Scientist: The surface to cover is a long, largely hydrophobic strip along the helices of a phasin domain-containing protein from Hyphomicrobiales.

The target sequence is: MSKTADKPTETAEFPTFDPDKATDQLRAVAEKGVEQSNEALAKFQSGAEDVRKALESTAETAKSVGNELSLKMIAAWRANAEADFSHAEALVRAKSLPEVFELQTTFLRKRVEMSAGQAKEFQELTTKAATDVSKPVKDAFEKVLQDLKAA

The starting minibinder, 75 residues in two helices, is: NFLFHLLLQKTAEKLYKQNQKETKKLGKDFKKLIKALKDGDLDKAKKEFDKTIETAEKVIIVGLNHFFVVSQLHQ

The two are predicted to dock like this:
Amino acid sequence: MSKTADKPTETAEFPTFDPDKATDQLRAVAEKGVEQSNEALAKFQSGAEDVRKALESTAETAKSVGNELSLKMIAAWRANAEADFSHAEALVRAKSLPEVFELQTTFLRKRVEMSAGQAKEFQELTTKAATDVSKPVKDAFEKVLQDLKAA
Amino acid sequence: NFLFHLLLQKTAEKLYKQNQKETKKLGKDFKKLIKALKDGDLDKAKKEFDKTIETAEKVIIVGLNHFFVVSQLHQ
């Protein structure tokens, strides 16, 4: 009844990046896909080592980015908690039901605006982080391809 | 409050599903890159590499945005 093997590939698991495994796969390609020119093979194997070093550099960038994202998240949690406490104090001091209604409406708007601003800042940071993390690998691979074409 | 919470849940579900889709595409992009390198087709390898990197960046962005939205649900 189940004809497709594709369903297991729809799981939510993220690929785990392993620089050593990626380097091994590239080395295997160099041994098989580059024809018998010793010079071309040596250049491709050297390029694979450059890509491996770029992957290791990416790991250091990912650590720094993870720290920055964590601090941004904590700052958002702190701001939310402060707004919640200030709102609770205002509700305690409220003297009428119309005043409570005004406070609730205003607070909802404030929290929506805060959430939108926090989401925007987070999206900007994650976009920059993704490109900063990928750039060394992209640069190294493009150099390898250009060197191979010139050969 | 209830509406805000519901909107966050729907957003998290959308991001989760999008991340699954991009992760699956990343695996397919990578397989095509490896095949192009094995075939010695460097022009195709560059094209497939650019796709693989673009998809990897999307997986990172969507995954982190999903994590952020889930963290707001626990606030």

How do they meet?

Colleague: Mostly through the binder's second helix, which runs from target Lys149, past Ala130, to Trp77. Every structure and outcome here is a computed estimate, not a measurement.

Scientist: Is Y16E harmful or helpful to the complex?

Colleague: Neither; it is predicted to be roughly neutral. Position 16, in the binder's first helix, has no consistent target contact as tyrosine or glutamate, which may be why the charge is tolerated. The starting design remains the running best.

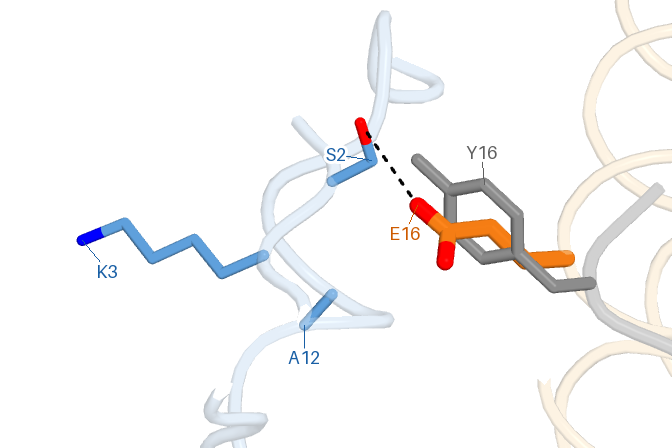
Y16E near target Ser2, Lys3 and Ala12, with the old side chain gray, the new one orange and target residues blue. Here and below, any dashes link polar atoms that lie close in one sampled model; some don't hold up in repeat predictions, and the text doesn't count them.

Scientist: Is binding worse or better with I60M?

Colleague: Better, in the prediction. Midway along the binder's second helix, Ile60 rests against target Ala130, while methionine reaches Val133 as well. The longer, flexible side chain seems to cover this nonpolar patch more fully. Although binder Ser71 loses contact with target Met73, this mutant becomes the running best.

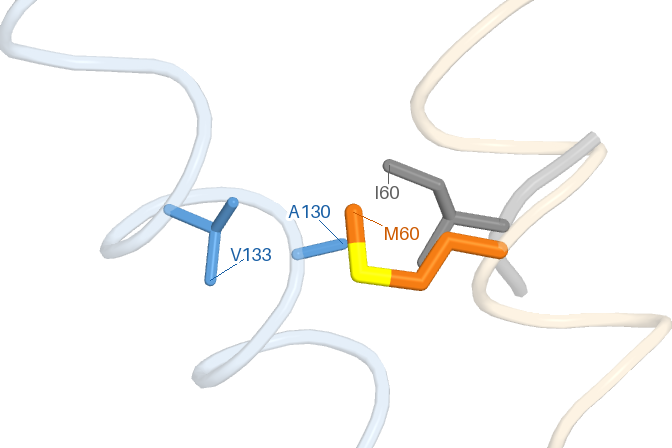
I60M beside target Ala130 and Val133.

Scientist: Does F49K/S71F weaken the interaction?

Colleague: Yes, it is predicted to, so neither substitution is kept. In the second helix, binder Phe49 lies against target Val137, Lys138 and Phe141, and Ser71 against target Trp77. The mutant cannot be placed reliably. Lysine may suit that greasy, positively charged patch poorly, or phenylalanine may crowd the tryptophan.

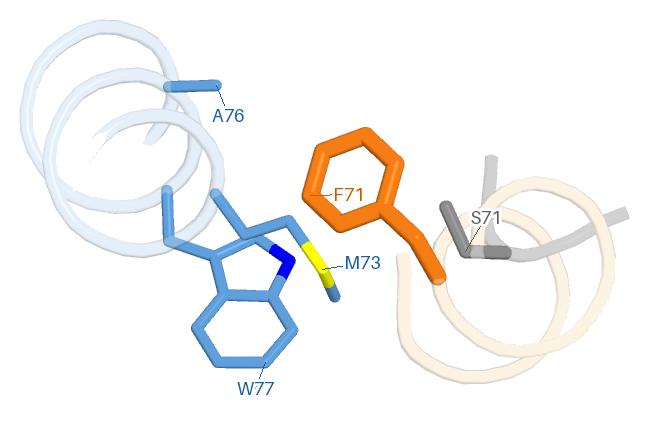
S71F with target Met73, Ala76 and Trp77.

Scientist: Suppose M60I/Q75V were present. Would this be a poorer binder?

Colleague: Yes, a poorer one as modelled, with no dependable bound arrangement. It undoes the helpful methionine and removes the binder's terminal Gln75, which hydrogen-bonds to target Asn80 and the backbone of Trp77. Valine's side chain cannot make such bonds, which plausibly adds to the loss. The I60M design stays.

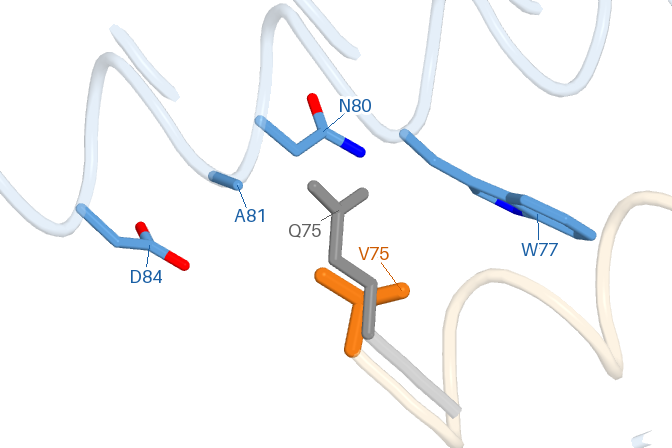
Q75V with target Trp77, Asn80, Ala81 and Asp84.

Scientist: Does L37N harm or help the complex?

Colleague: It is predicted to harm it and is dropped. Leu37, in the binder's first helix, touches target Val29, whereas asparagine finds no lasting partner. A new salt bridge between binder Glu57 and target Lys138 apparently fails to repay the lost hydrophobic contact.

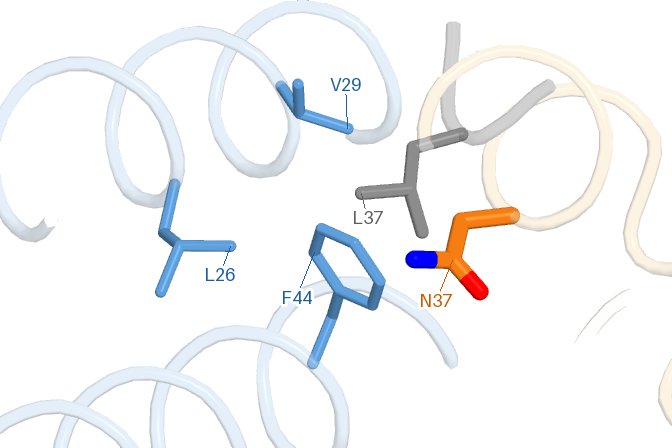
L37N with target Leu26, Val29 and Phe44.

Scientist: With Y16N/F68T, is binding worse or better?

Colleague: Predicted binding is worse, so the running best stands. Phe68, late in the binder's second helix, nestles among target Met73, Gln118, Ala119 and Phe122. Threonine keeps only Phe122, and the binder shifts, losing contacts with target Ser115 and Trp77. Binder position 16 stays unengaged, making the lost ring at 68 the likelier cause.

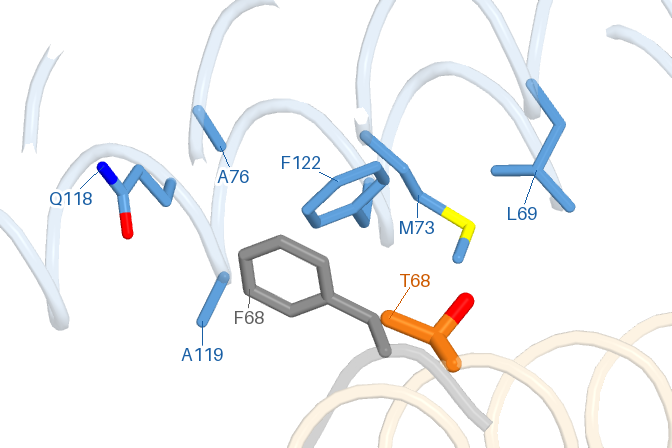
F68T with target Met73, Gln118, Ala119 and Phe122.

Scientist: Does F68M alone weaken the interaction?

Colleague: Yes, the computed interaction weakens. Methionine retains target Met73 and Phe122 but loses Gln118 and Ala119, and the binder moves. Being hydrophobic seems insufficient here, since a broad ring fills space that a slender chain cannot. Binder Phe68 stays.

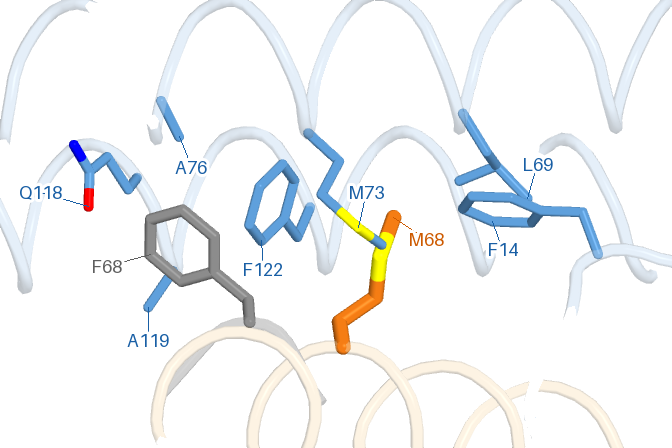
F68M among target Met73, Gln118, Ala119 and Phe122.

Scientist: Would E57L make this a poorer binder?

Colleague: Yes, that is the prediction. Glu57, in the binder's second helix, lies against target Ala130 and Ser134 and hydrogen-bonds to the serine. Leucine cannot supply that bond, a reasonable explanation, though the mutant's placement is too uncertain to confirm it. The glutamate is retained.

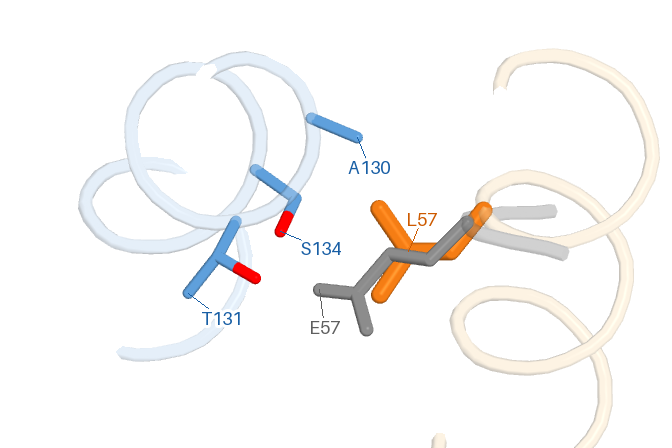
E57L with target Ala130, Thr131 and Ser134.

Scientist: Is L37A/L64Q harmful or helpful?

Colleague: Very harmful, by prediction, and it is discarded. Binder Leu37 normally meets target Val29, while Leu64, in the second helix, meets target Leu69 and Thr126. No trustworthy arrangement emerges for the mutant. Shortening one leucine and making the other polar probably undermines two hydrophobic contacts, in unknown shares.

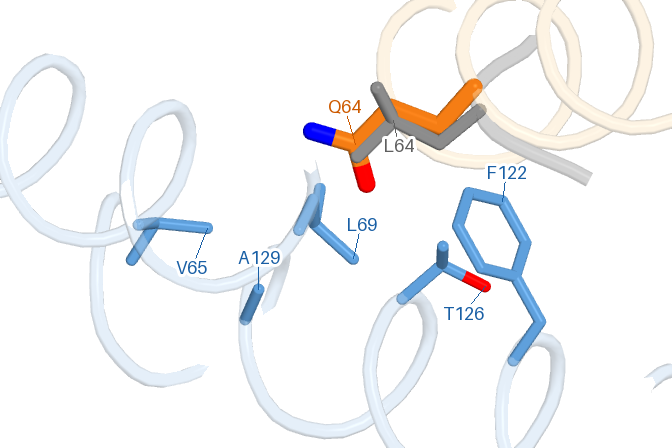
L64Q with target Leu69, Phe122 and Thr126.

Scientist: Is binding worse or better with K46A/F67E?

Colleague: Better, as computed, and this becomes the running best. Both sit in the binder's second helix. Lys46 forms a salt bridge with target Glu142 and leans on Leu145, which alanine only grazes. Binder Phe67 contacts target Met73, whereas glutamate just brushes target Phe14. The binder also shifts. These thinner contacts do not explain the gain, and neither substitution can take sole credit.

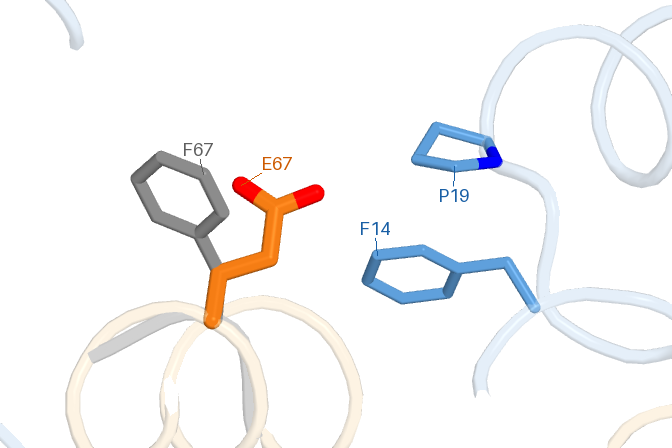
F67E near target Phe14 and Pro19, with the old binder overlaid on the new pose.

Scientist: Does I34A/I61K weaken the interaction?

Colleague: Yes, the modelled interaction weakens, so the pair is dropped. Position 34, in the binder's first helix, has no regular partner either way. Ile61, in the second, fits against target Thr127 and Ala130, while lysine merely skims Thr126 and Thr127 as the binder moves. A charge probably suits that small, uncharged patch poorly.

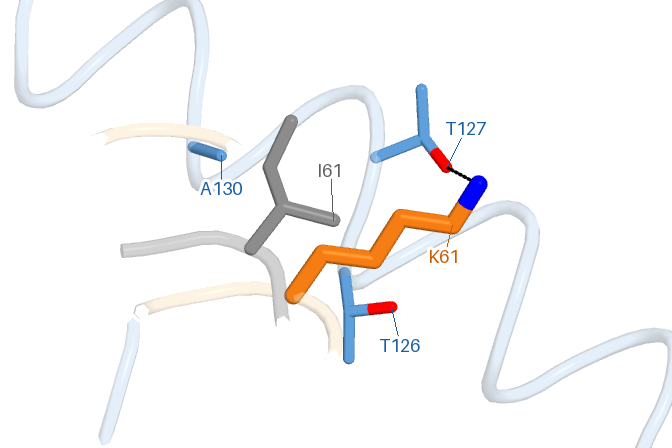
I61K with target Thr126, Thr127 and Ala130.

Scientist: Suppose I34R were present. Would the binder be poorer?

Colleague: No, it is expected to be about as good, and the running best is unchanged. Neither isoleucine nor arginine holds a target contact, although the binder shifts and its Met60 picks up target Ala129. This tolerance points toward I61K as the cause of the previous loss.

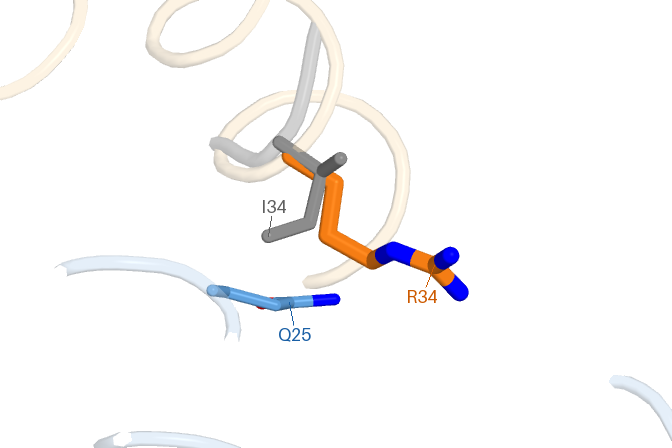
I34R near target Gln25, with the old binder overlaid on the new pose.

Scientist: Is L26N/F49W harmful or helpful to the complex?

Colleague: Helpful, in the prediction, and both join the running best. Binder Trp49 keeps phenylalanine's contacts with target Val137, Lys138 and Phe141 and adds a hydrogen bond to the Lys138 backbone. Binder Leu33 and Ala45 also gain contact with target Phe141 and Leu145, respectively. Position 26, in the binder's first helix, has no stable contact before or after, so tryptophan's larger ring and NH donor are the likely, though not isolated, cause.

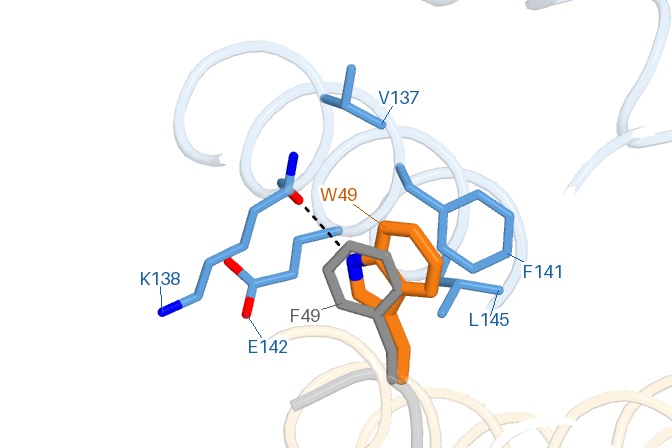
F49W with target Val137, Lys138, Phe141 and Leu145.

Scientist: Does I61N/F68Y make binding worse or better?

Colleague: Far worse, as predicted, and neither is kept. Binder Asn61 hydrogen-bonds to target Thr126 and Thr127 but gives up isoleucine's packing against Thr127 and Ala130. Binder Tyr68 keeps target Met73 and Phe122 and hydrogen-bonds to Gln118, but loses Ala76 and Ala119. The binder shifts too. Burying polar groups costs them their water, so the new bonds may not compensate for the lost packing.

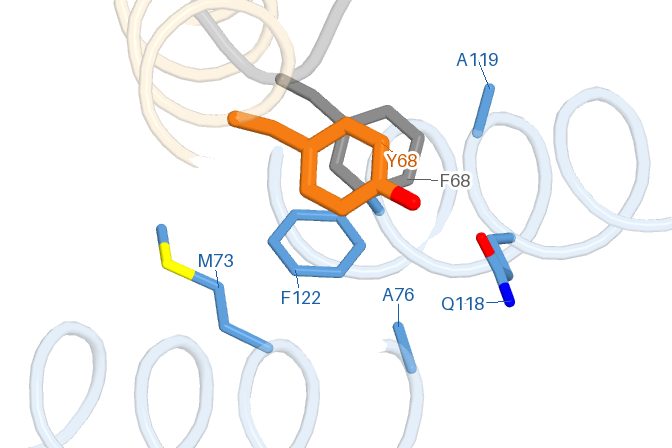
F68Y with target Met73, Ala76, Gln118, Ala119 and Phe122.

Scientist: Does N1M weaken the interaction?

Colleague: No, the predicted interaction is essentially unaffected, and the running best stays. At the binder's tip, Asn1 hardly reaches target Leu108, while methionine lies against target Phe107 and Arg111. Perhaps contacts made by a flexible end are worth little.

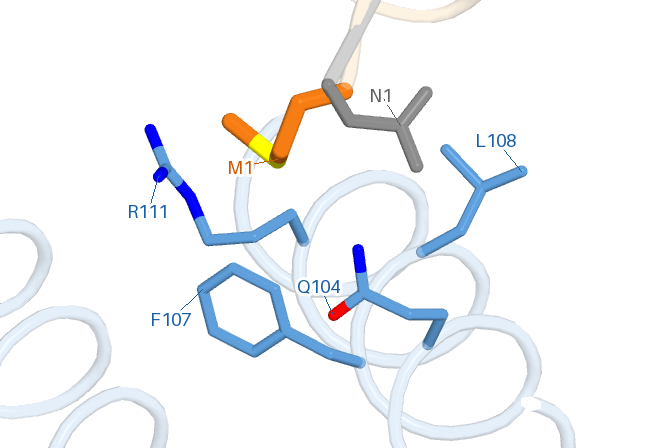
N1M with target Phe107, Leu108 and Arg111.

Scientist: With L6F, would this become a poorer binder?

Colleague: No, it is modelled as about equal and is not carried forward. Neither leucine nor phenylalanine at this spot in the binder's first helix engages the target, so the extra bulk presumably has nothing to act on.

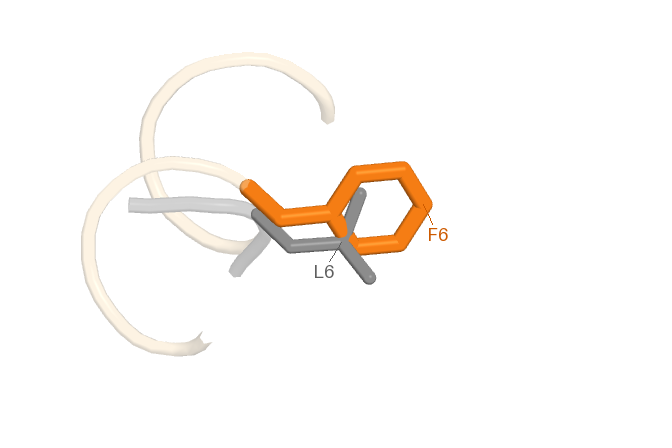
L6F, with no target residue near enough to draw.

Scientist: Is Q20V/A45L harmful or helpful?

Colleague: It is predicted to be very harmful and is set aside. Position 20, in the binder's first helix, makes no persistent contact either way. Ala45, early in the second, sits against target Leu145, but leucine meets Phe141 instead. The binder shifts, its Leu33 loses target Phe141, and its Trp49 loses both packing and hydrogen bond with target Lys138. The bulkier leucine probably disrupts that cluster.

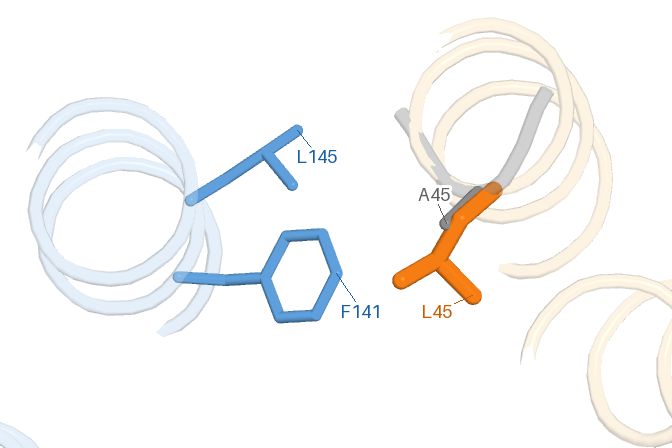
A45L with target Phe141 and Leu145.

Scientist: Which design is best overall?

Colleague: The one carrying L26N/K46A/F49W/I60M/F67E. It is predicted to bind far better than the start, with a confidently modelled interface.

Its sequence is: NFLFHLLLQKTAEKLYKQNQKETKKNGKDFKKLIKALKDGDLDKAAKEWDKTIETAEKVMIVGLNHEFVVSQLHQ

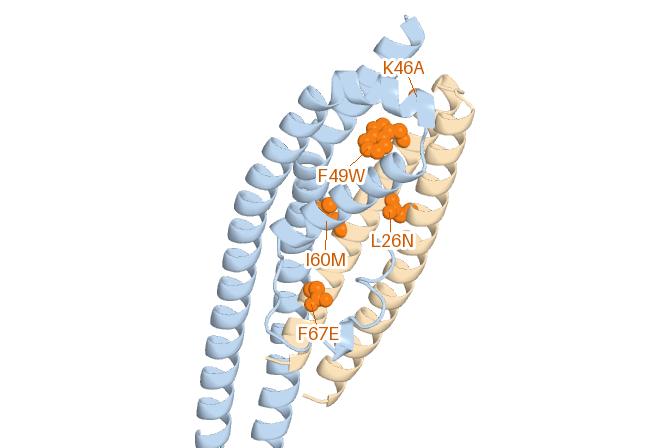
The final complex, with the target pale blue, the binder pale orange and side chains that differ from the start as orange spheres.

Scientist: So what does this target want from a binder?

Colleague: The predictions favor a long helix with two aromatic anchors: binder Trp49 against target Val137, Lys138 and Phe141, and binder Phe68 among target Met73, Ala76, Ala119 and Phe122. Between them, they favor nonpolar Met60, Ile61 and Leu64, covering target Val133, Ala130, Thr127, Thr126 and Leu69. Polar side chains appear useful at binder Glu57 and Gln75, which hydrogen-bond to target Ser134 and Asn80.

Elsewhere on the binder, they favor leucine at 37, probably a small residue at 45, and Ala46 with Glu67 as a pair, for unclear reasons. The single substitutions at 1, 6, 16 and 34 change little. They argue against shrinking the anchors, crowding position 45, or trading close hydrophobic packing for charged or polar groups, even when new hydrogen bonds form.